A methionine sits in a loop of the target, a DUF2251 domain-containing protein from Sphingomonas. The starting nanobody meets it in two ways, with aromatic rings against it and a hydrogen bond to its backbone.

Target: MPHHFAVIDIYESAIQSKGQFGVVFKRDDESAYFYLLDMHKPAGNAIIAALDVGPAISVRSDAPVRVRWSEVSSVAGLFVGDVLTAIFETHSDEPKGRFVMHEDFRLF

Starting nanobody: QVQLQESGGGLVQAGGSLRLSCAASGNIFSNSFMGWYRQAPGKEREFVAGISSSGTYYADSVKGRFTISRDNAKNTVYLQMNSLKPEDTAVYYCAAYDLRGLTAYWGQGTQVTVSS

This is the structural model for those sequences.
């Protein structure tokens, strides 16, 4: 039973240097999600993809989370304790988030 | 609540210049991105220019001609439009994206008409 801190929403964000896409990591006491946003879409629904990263976060709940873009590969990465954990690839018409495989480390 | 109000539109001859302003009220600077979008008759609304804490962004069709800037003291974003062309004719909308709340806010738009 945690009594040392108030429950605080945690989030990190990064915008691609070309400005079309952004990513947001958002975590509260019930969930943790990695979102892909299309900043070129008009009003209402900038979120174009979402990945539930709760399972990947729960084992290391005190590890820092960062998000950033690999501008060369047009890929956004979620890092838990400096370890690349999940990505969005923006090359397709329907981008999907996924957890990383060994070869993905070369994208950063 | 965030409210955005555009101004500075009007009629201008090709080759001329206009400066658009977008004044914001409320907690707009908890947002990390503000942008300008435009919609010409019969066309879809398209991105023009954006600004965040990390930089500025432009659609290819306006690079080198338009400049976006921000005055944080006045809660205002500007779009300086130079070398205007008839194809720049559109209603220009200011938008603010609150990335933390995942919410977008829009102004009502201002008409820009470029005559030949």
């Amino acid at each position: 039973m945690p009594h040392h801190f108030a429950v605080i929403d945690i989030y990190e964000s990064a915008i691609q240097s070309k400005g079309q896409f952004g990513v947001v990591f958002k975590r509260d006491d019930e969930s943790a999600y990695f979102y892909l946003l299309d900043m070129h879409k008009p009003a209402g629904n900038a979120i174009i993809a979402a990945l539930d990263v709760g399972p990947a976060i729960s084992v290391r709940s005190d590890a820092p989370v960062r998000v950033r873009w690999s501008e060369v590969s047009s890929v956004a990465g979620l890092f838990v304790g400096d370890v690349l954990t999940a990505i969005f690839e923006t090359h397709s018409d329907e981008p999907k988030g996924r957890f990383v495989m060994h070869e993905d480390f070369r994208l950063f | 609540q965030v409210q955005l109000q555009e101004s500075g539109g009007g009629l201008v001859q090709a080759g001329g210049s206009l400066r658009l302003s977008c004044a914001a009220s409320g907690n707009i600077f908890s947002n990390s991105f503000m942008g300008w979008y435009r919609q010409a008759p019969g066309k879809e609304r398209e991105f023009v220019a954006g600004i965040s804490s990390s930089g500025t962004y432009y659609a290819d069709s306006v690079k080198g001609r338009f400049t976006i800037s921000r005055d944080n003291a006045k809660n205002t974003v500007y779009l300086q439009m130079n070398s205007l062309k008839p194809e720049d004719t559109a209603v220009y909308y200011c938008a603010a994206y609150d990335l933390r709340g995942l919410t977008a806010y829009w102004g009502q738009g201002t008409q820009v008409t470029v005559s030949s």

Numbering runs sequentially along each chain, not by an antibody scheme, which makes this methionine target M39. Every structure here is predicted, and every effect reflects a model's rating of the interface rather than a measurement.

## Design 1: S52W/L102W

Binder S52 in CDR2 grazes target I15, while L102 in CDR3 rests on target V24, Y35 and I47. Swapping both for tryptophan is predicted to be very harmful. No reliable binding arrangement emerges, so crowding is only a guess at the cause.

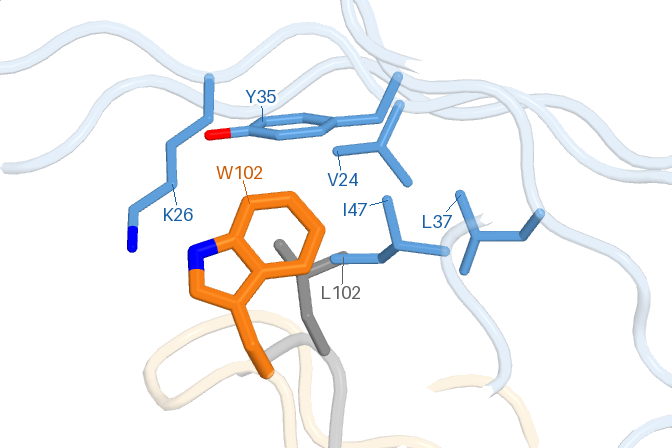
L102W near target V24, Y35 and I47, with the old side chain gray, the new one orange and target residues blue. Each close-up shows one of several predicted models, with close polar atoms joined by dashes; the text follows the consensus of the predictions, so the two can differ.

## Design 2: A104Y

In the starting nanobody, A104 of CDR3 only brushes target A43 and G44. Tyrosine here is predicted to be very helpful, and the design becomes the running best. Y104 lies against target P42, N45 and A46 and hydrogen-bonds to the backbone of target K41. Binder Y97 also gains a bond to the backbone of target N45. The ring probably fills space along this loop that alanine leaves empty.

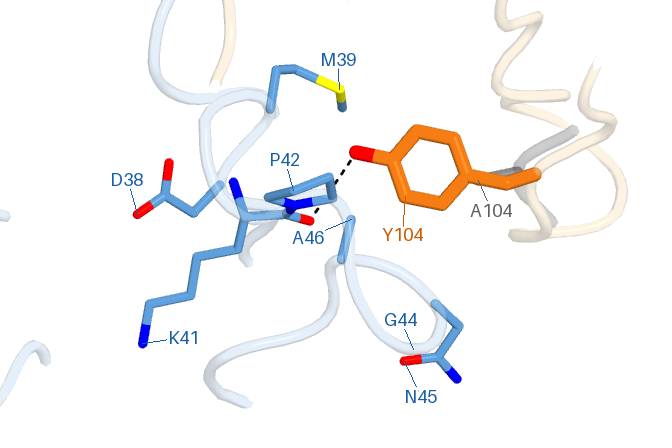
A104Y beside target K41, P42, N45 and A46.

## Design 3: L99Q/L102I

In CDR3, L99 touches target S13, I15 and V24, and L102 covers target V24, K26, Y35, L37 and I47. The pair of swaps is predicted to be strongly harmful. The model cannot place the binder with confidence. Added polarity or altered branching may suit this largely nonpolar surface poorly.

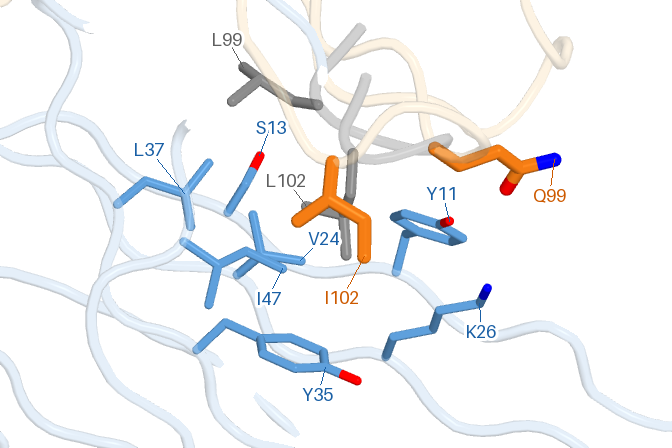
L99Q/L102I with target S13, V24, Y35 and I47.

## Design 4: S54R

Binder S54 in CDR2 has no consistent partner on the target. Arginine in its place is predicted to be harmful. R54 finds no lasting contact either, and binder Y97 loses its bond to target N45. The contacts do not explain this distant effect.

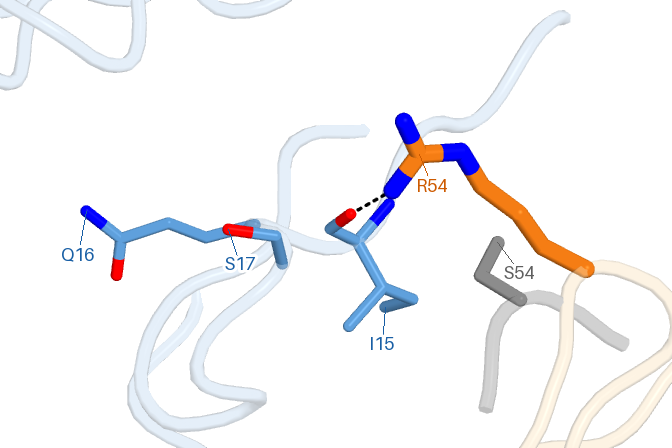
S54R with target I15, Q16 and S17.

## Design 5: Y57V/Y97M

Binder Y57 in CDR2 lies on target K18 and G19. Y97 in CDR3 touches target L37, M39 and A46 and bonds to the backbone of target N45. Replacing both is predicted to be harmful. The binder shifts, with V57 meeting target I15 and S17, and M97 keeping only target L37. Either ring may help to hold the original orientation.

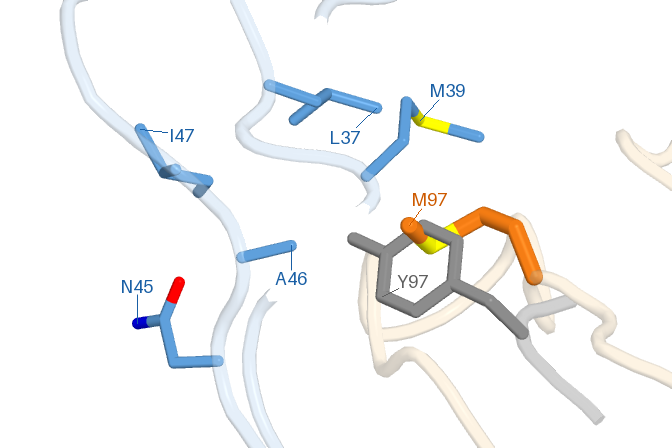
Y97M among target L37, M39, N45 and A46.

## Design 6: Y97L/L99H

Binder Y97 spans target L37 and the loop from M39 to A46, while binder L99 sits over target S13, I15 and V24. These swaps are predicted to be very harmful. The binder again moves: L97 reaches only target L37, H99 meets target Y11 and hydrogen-bonds to target S13, and framework Y37 loses its bond to target M39. The new polar contact apparently cannot make up for the lost hold on the loop.

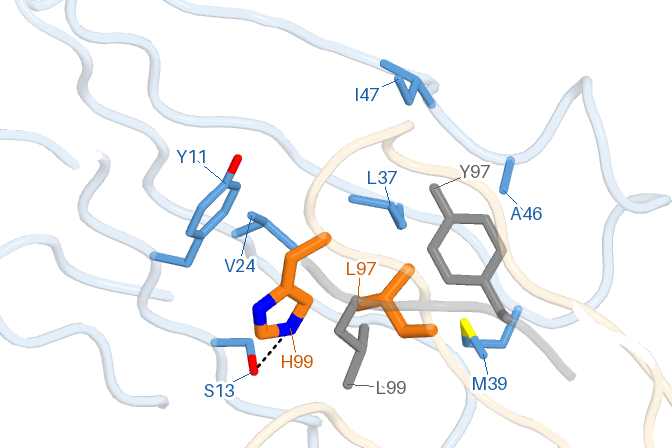
Y97L/L99H with target Y11, S13, L37 and M39.

## Design 7: N31D/L99F

Binder N31 in CDR1 hydrogen-bonds to target Y11, and L99 contacts target S13, I15 and V24. The combination is predicted to be helpful, and both swaps join A104Y in the running best. D31 keeps the bond, while F99 retains leucine's partners and adds target Y11 and L37. Broader nonpolar coverage is a plausible reason, although the new charge at 31 may also contribute.

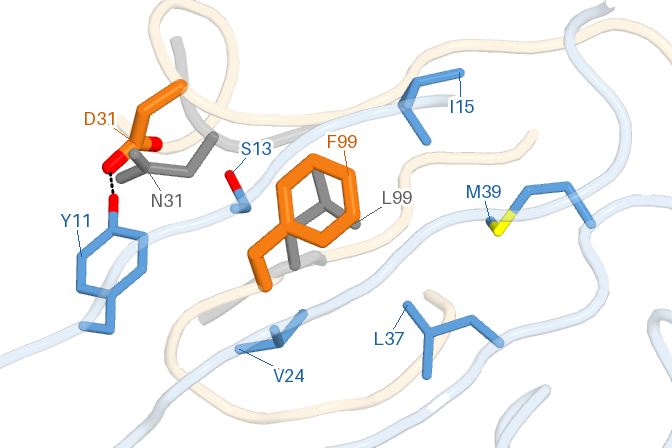
N31D/L99F near target Y11, S13, V24 and L37.

## Design 8: Y97F/Y104L

Binder Y97 and Y104 both contact target M39, N45 and A46. Changing them together is predicted to be severely harmful. Neither new residue touches target N45, and L104 also gives up target M39 and P42, though its backbone bonds to that of target G44. The loop seems better served by the two tyrosines.

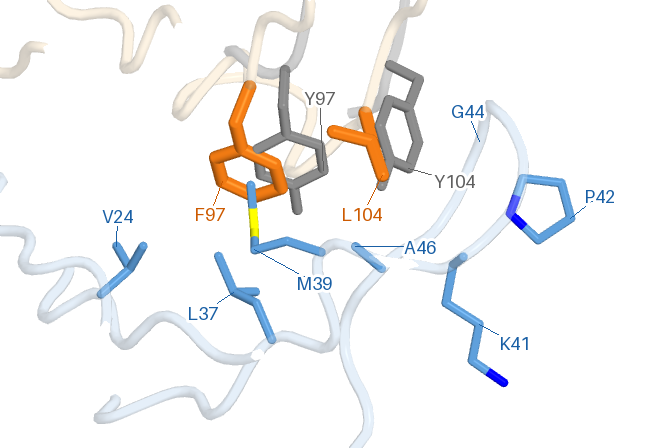
Y97F/Y104L with target M39, P42, G44 and A46.

## Design 9: S52Y

In the running best, S52 makes no persistent contact with the target. Tyrosine is predicted to be harmless but brings no clear gain, and it is not kept. Y52 hydrogen-bonds to target S13 and leans on target I15, so added contacts alone need not improve a design.

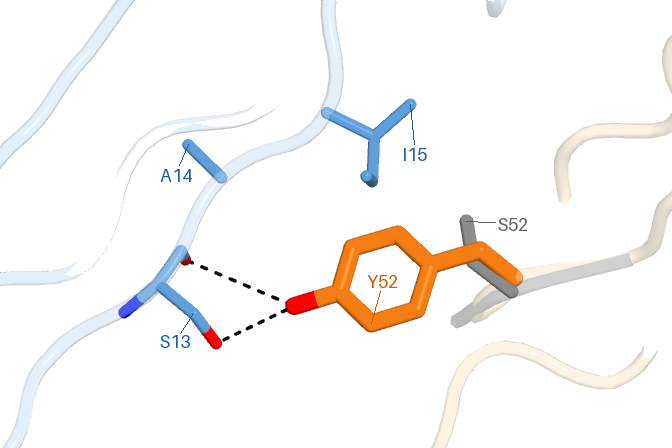
S52Y beside target S13, A14 and I15.

## Design 10: Y97F

This swap removes just the hydroxyl of binder Y97, the residue bonded to the backbone of target N45. It is predicted to be harmful. F97 stays on target L37, M39 and A46 but loses N45, which suggests that the hydroxyl ties the ring to the loop. The larger penalty in design 8 implies that Y104L carries a further cost there.

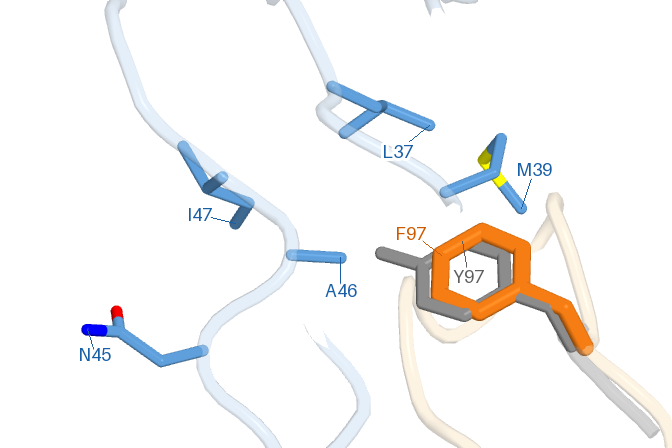
Y97F among target L37, M39, N45 and A46.

## Design 11: F99H/Y104F

Binder F99 covers target Y11, S13, I15, V24 and L37, and Y104 lines target M39, P42, N45 and A46. The two swaps are predicted to be very harmful. H99 loses target I15 and L37, and both F104 and binder Y97 part from target N45. A smaller, more polar ring at 99 and a looser fit to the loop could each be responsible.

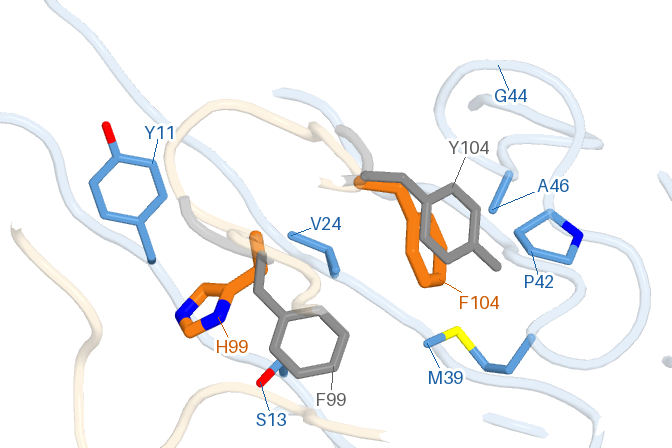
F99H/Y104F with target Y11, V24, M39 and P42.

## Design 12: S54R/Y57D

Binder S54 still lacks a regular partner, and Y57 touches target I15 and G19. Together the swaps are predicted to be helpful, and both enter the running best. R54 forms a salt bridge with target E71, bonds to the backbone of target I15 and lies along target I15 and S17. D57 sits on target K18 and G19 and hydrogen-bonds to target H40. Binder T103 and the backbone of Y104 also gain bonds to target N45.

Since S54R alone is harmful in design 4, its effect appears to depend on its surroundings. Removing the bulky ring at 57 may let arginine reach the target, though N31D/L99F is also present now.

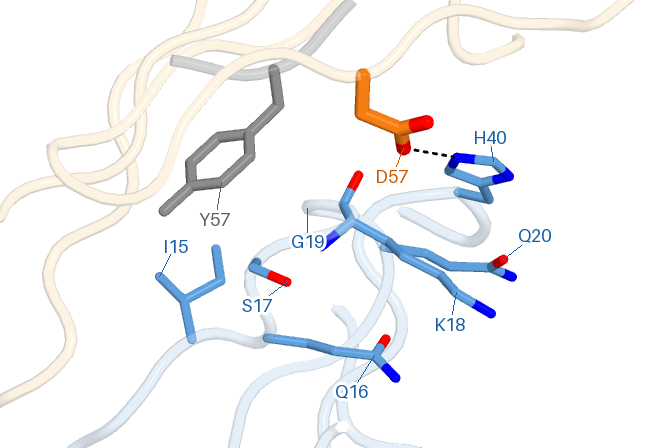
Y57D near target K18, G19 and H40.

## Design 13: T103W

Binder T103 in CDR3 now hydrogen-bonds to target N45. Tryptophan is predicted to be highly harmful. W103 has no stable contact, and binder Y97 and Y104 lose their own bonds to target N45. The small hydroxyl side chain probably supports a network of bonds that depend on one another.

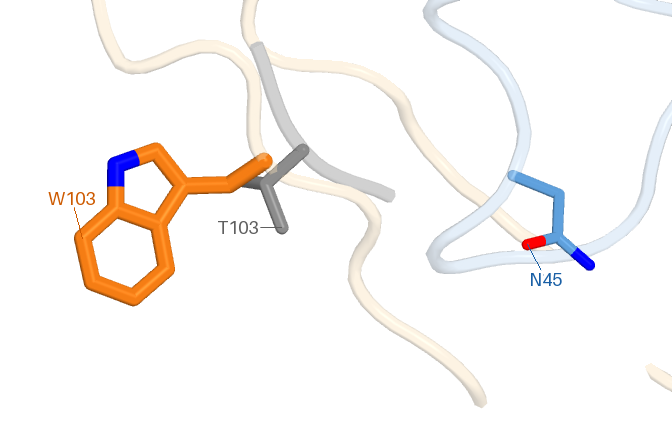
T103W with target N45.

## Design 14: D57Q/T103N

Binder D57 bonds to target H40, and T103 to target N45. Exchanging them for amides is predicted to be very harmful. The complex is too uncertain to show why, but keeping both positions polar is evidently not enough.

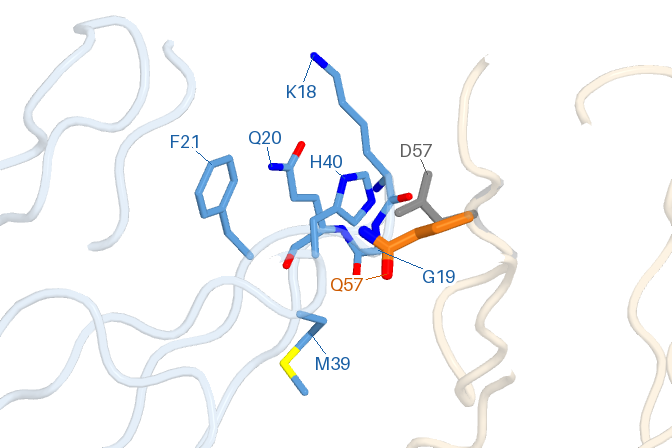
D57Q laid onto the earlier design's pose, with target K18, G19 and H40.

## Design 15: F33L/R100W

Binder F33 in CDR1 contacts target I15 and M39. R100 in CDR3 lies against target Y11 and bonds through its backbone to target K26. This pair is predicted to be strongly harmful. Without a dependable model of the complex, the loss cannot be traced to either swap.

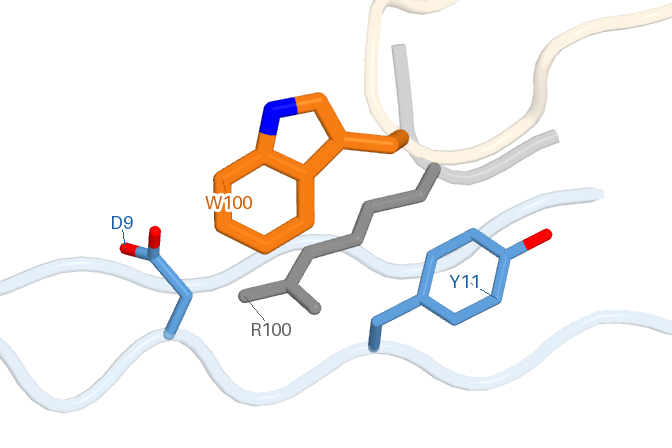
R100W near target D9 and Y11.

## Design 16: L102E/Y104F

Binder L102 rests on target V24, K26, Y35 and I47, and Y104 on target M39, P42, N45 and A46. The swaps are predicted to be very harmful. E102 loses target V24 and K26, while F104 loses target M39 and N45. A carboxylate on a mostly hydrophobic patch is likely to be costly, though the missing hydroxyl may matter too.

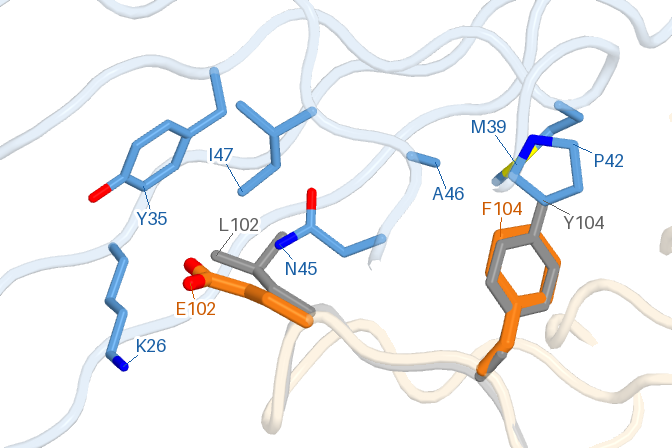
L102E/Y104F with target K26, Y35, P42, N45 and I47.

## Design 17: D57Y/T103W

Binder D57 touches target K18, G19 and H40, and T103 bonds to target N45. Aromatic residues at both positions are predicted to be harmful. Y57 contacts target I15, K18 and G19 without the bond to H40, and W103 only skims target N45. Disturbed bonding around N45 is again a likely cause. The penalty is milder than for T103W alone, so aspartate at 57 may not beat tyrosine in every setting.

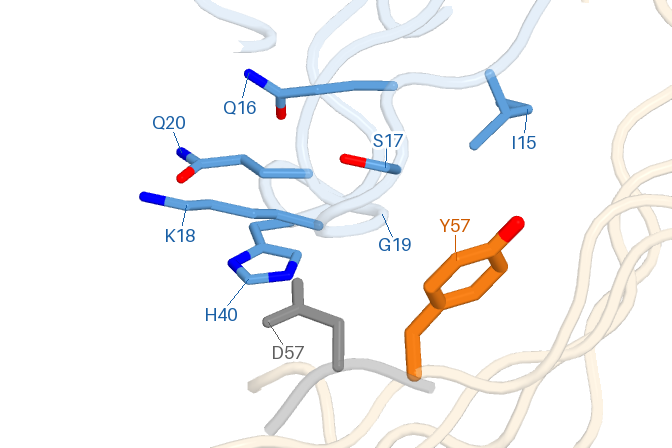
D57Y beside target I15, K18, G19 and H40.

## What the target wants

The best overall is design 12, which carries N31D/S54R/Y57D/L99F/A104Y. Its interface is modelled with confidence and is predicted to be far better than the starting one.

Final nanobody: QVQLQESGGGLVQAGGSLRLSCAASGNIFSDSFMGWYRQAPGKEREFVAGISSRGTDYADSVKGRFTISRDNAKNTVYLQMNSLKPEDTAVYYCAAYDFRGLTYYWGQGTQVTVSS

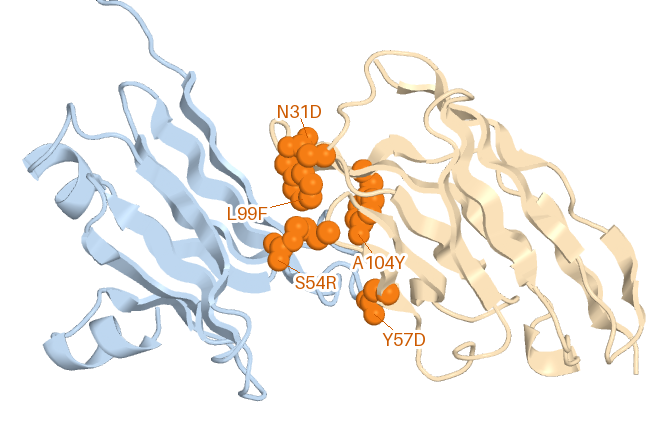
The whole final complex, with the target pale blue, the binder pale orange and side chains that differ from the start as orange spheres.

The predictions favor a CDR3 that holds the target loop from M39 to A46 with both rings and hydrogen bonds. The clearest evidence, from single swaps, supports tyrosine at binder positions 97 and 104 and threonine at 103, all converging on target N45. Over the nonpolar patch around target V24, paired swaps point to phenylalanine at binder position 99 and leucine at 102.

In CDR2, the predictions favor R54 and D57 as a pair, reaching target E71 and H40 respectively. Binder F33 and framework Y37 keep their hold on target M39, though neither is tested alone. The changes to avoid are removing the hydroxyl at 97, placing tryptophan at 103 and, less certainly, replacing the tyrosine at 104 or putting polar side chains at 99 or 102.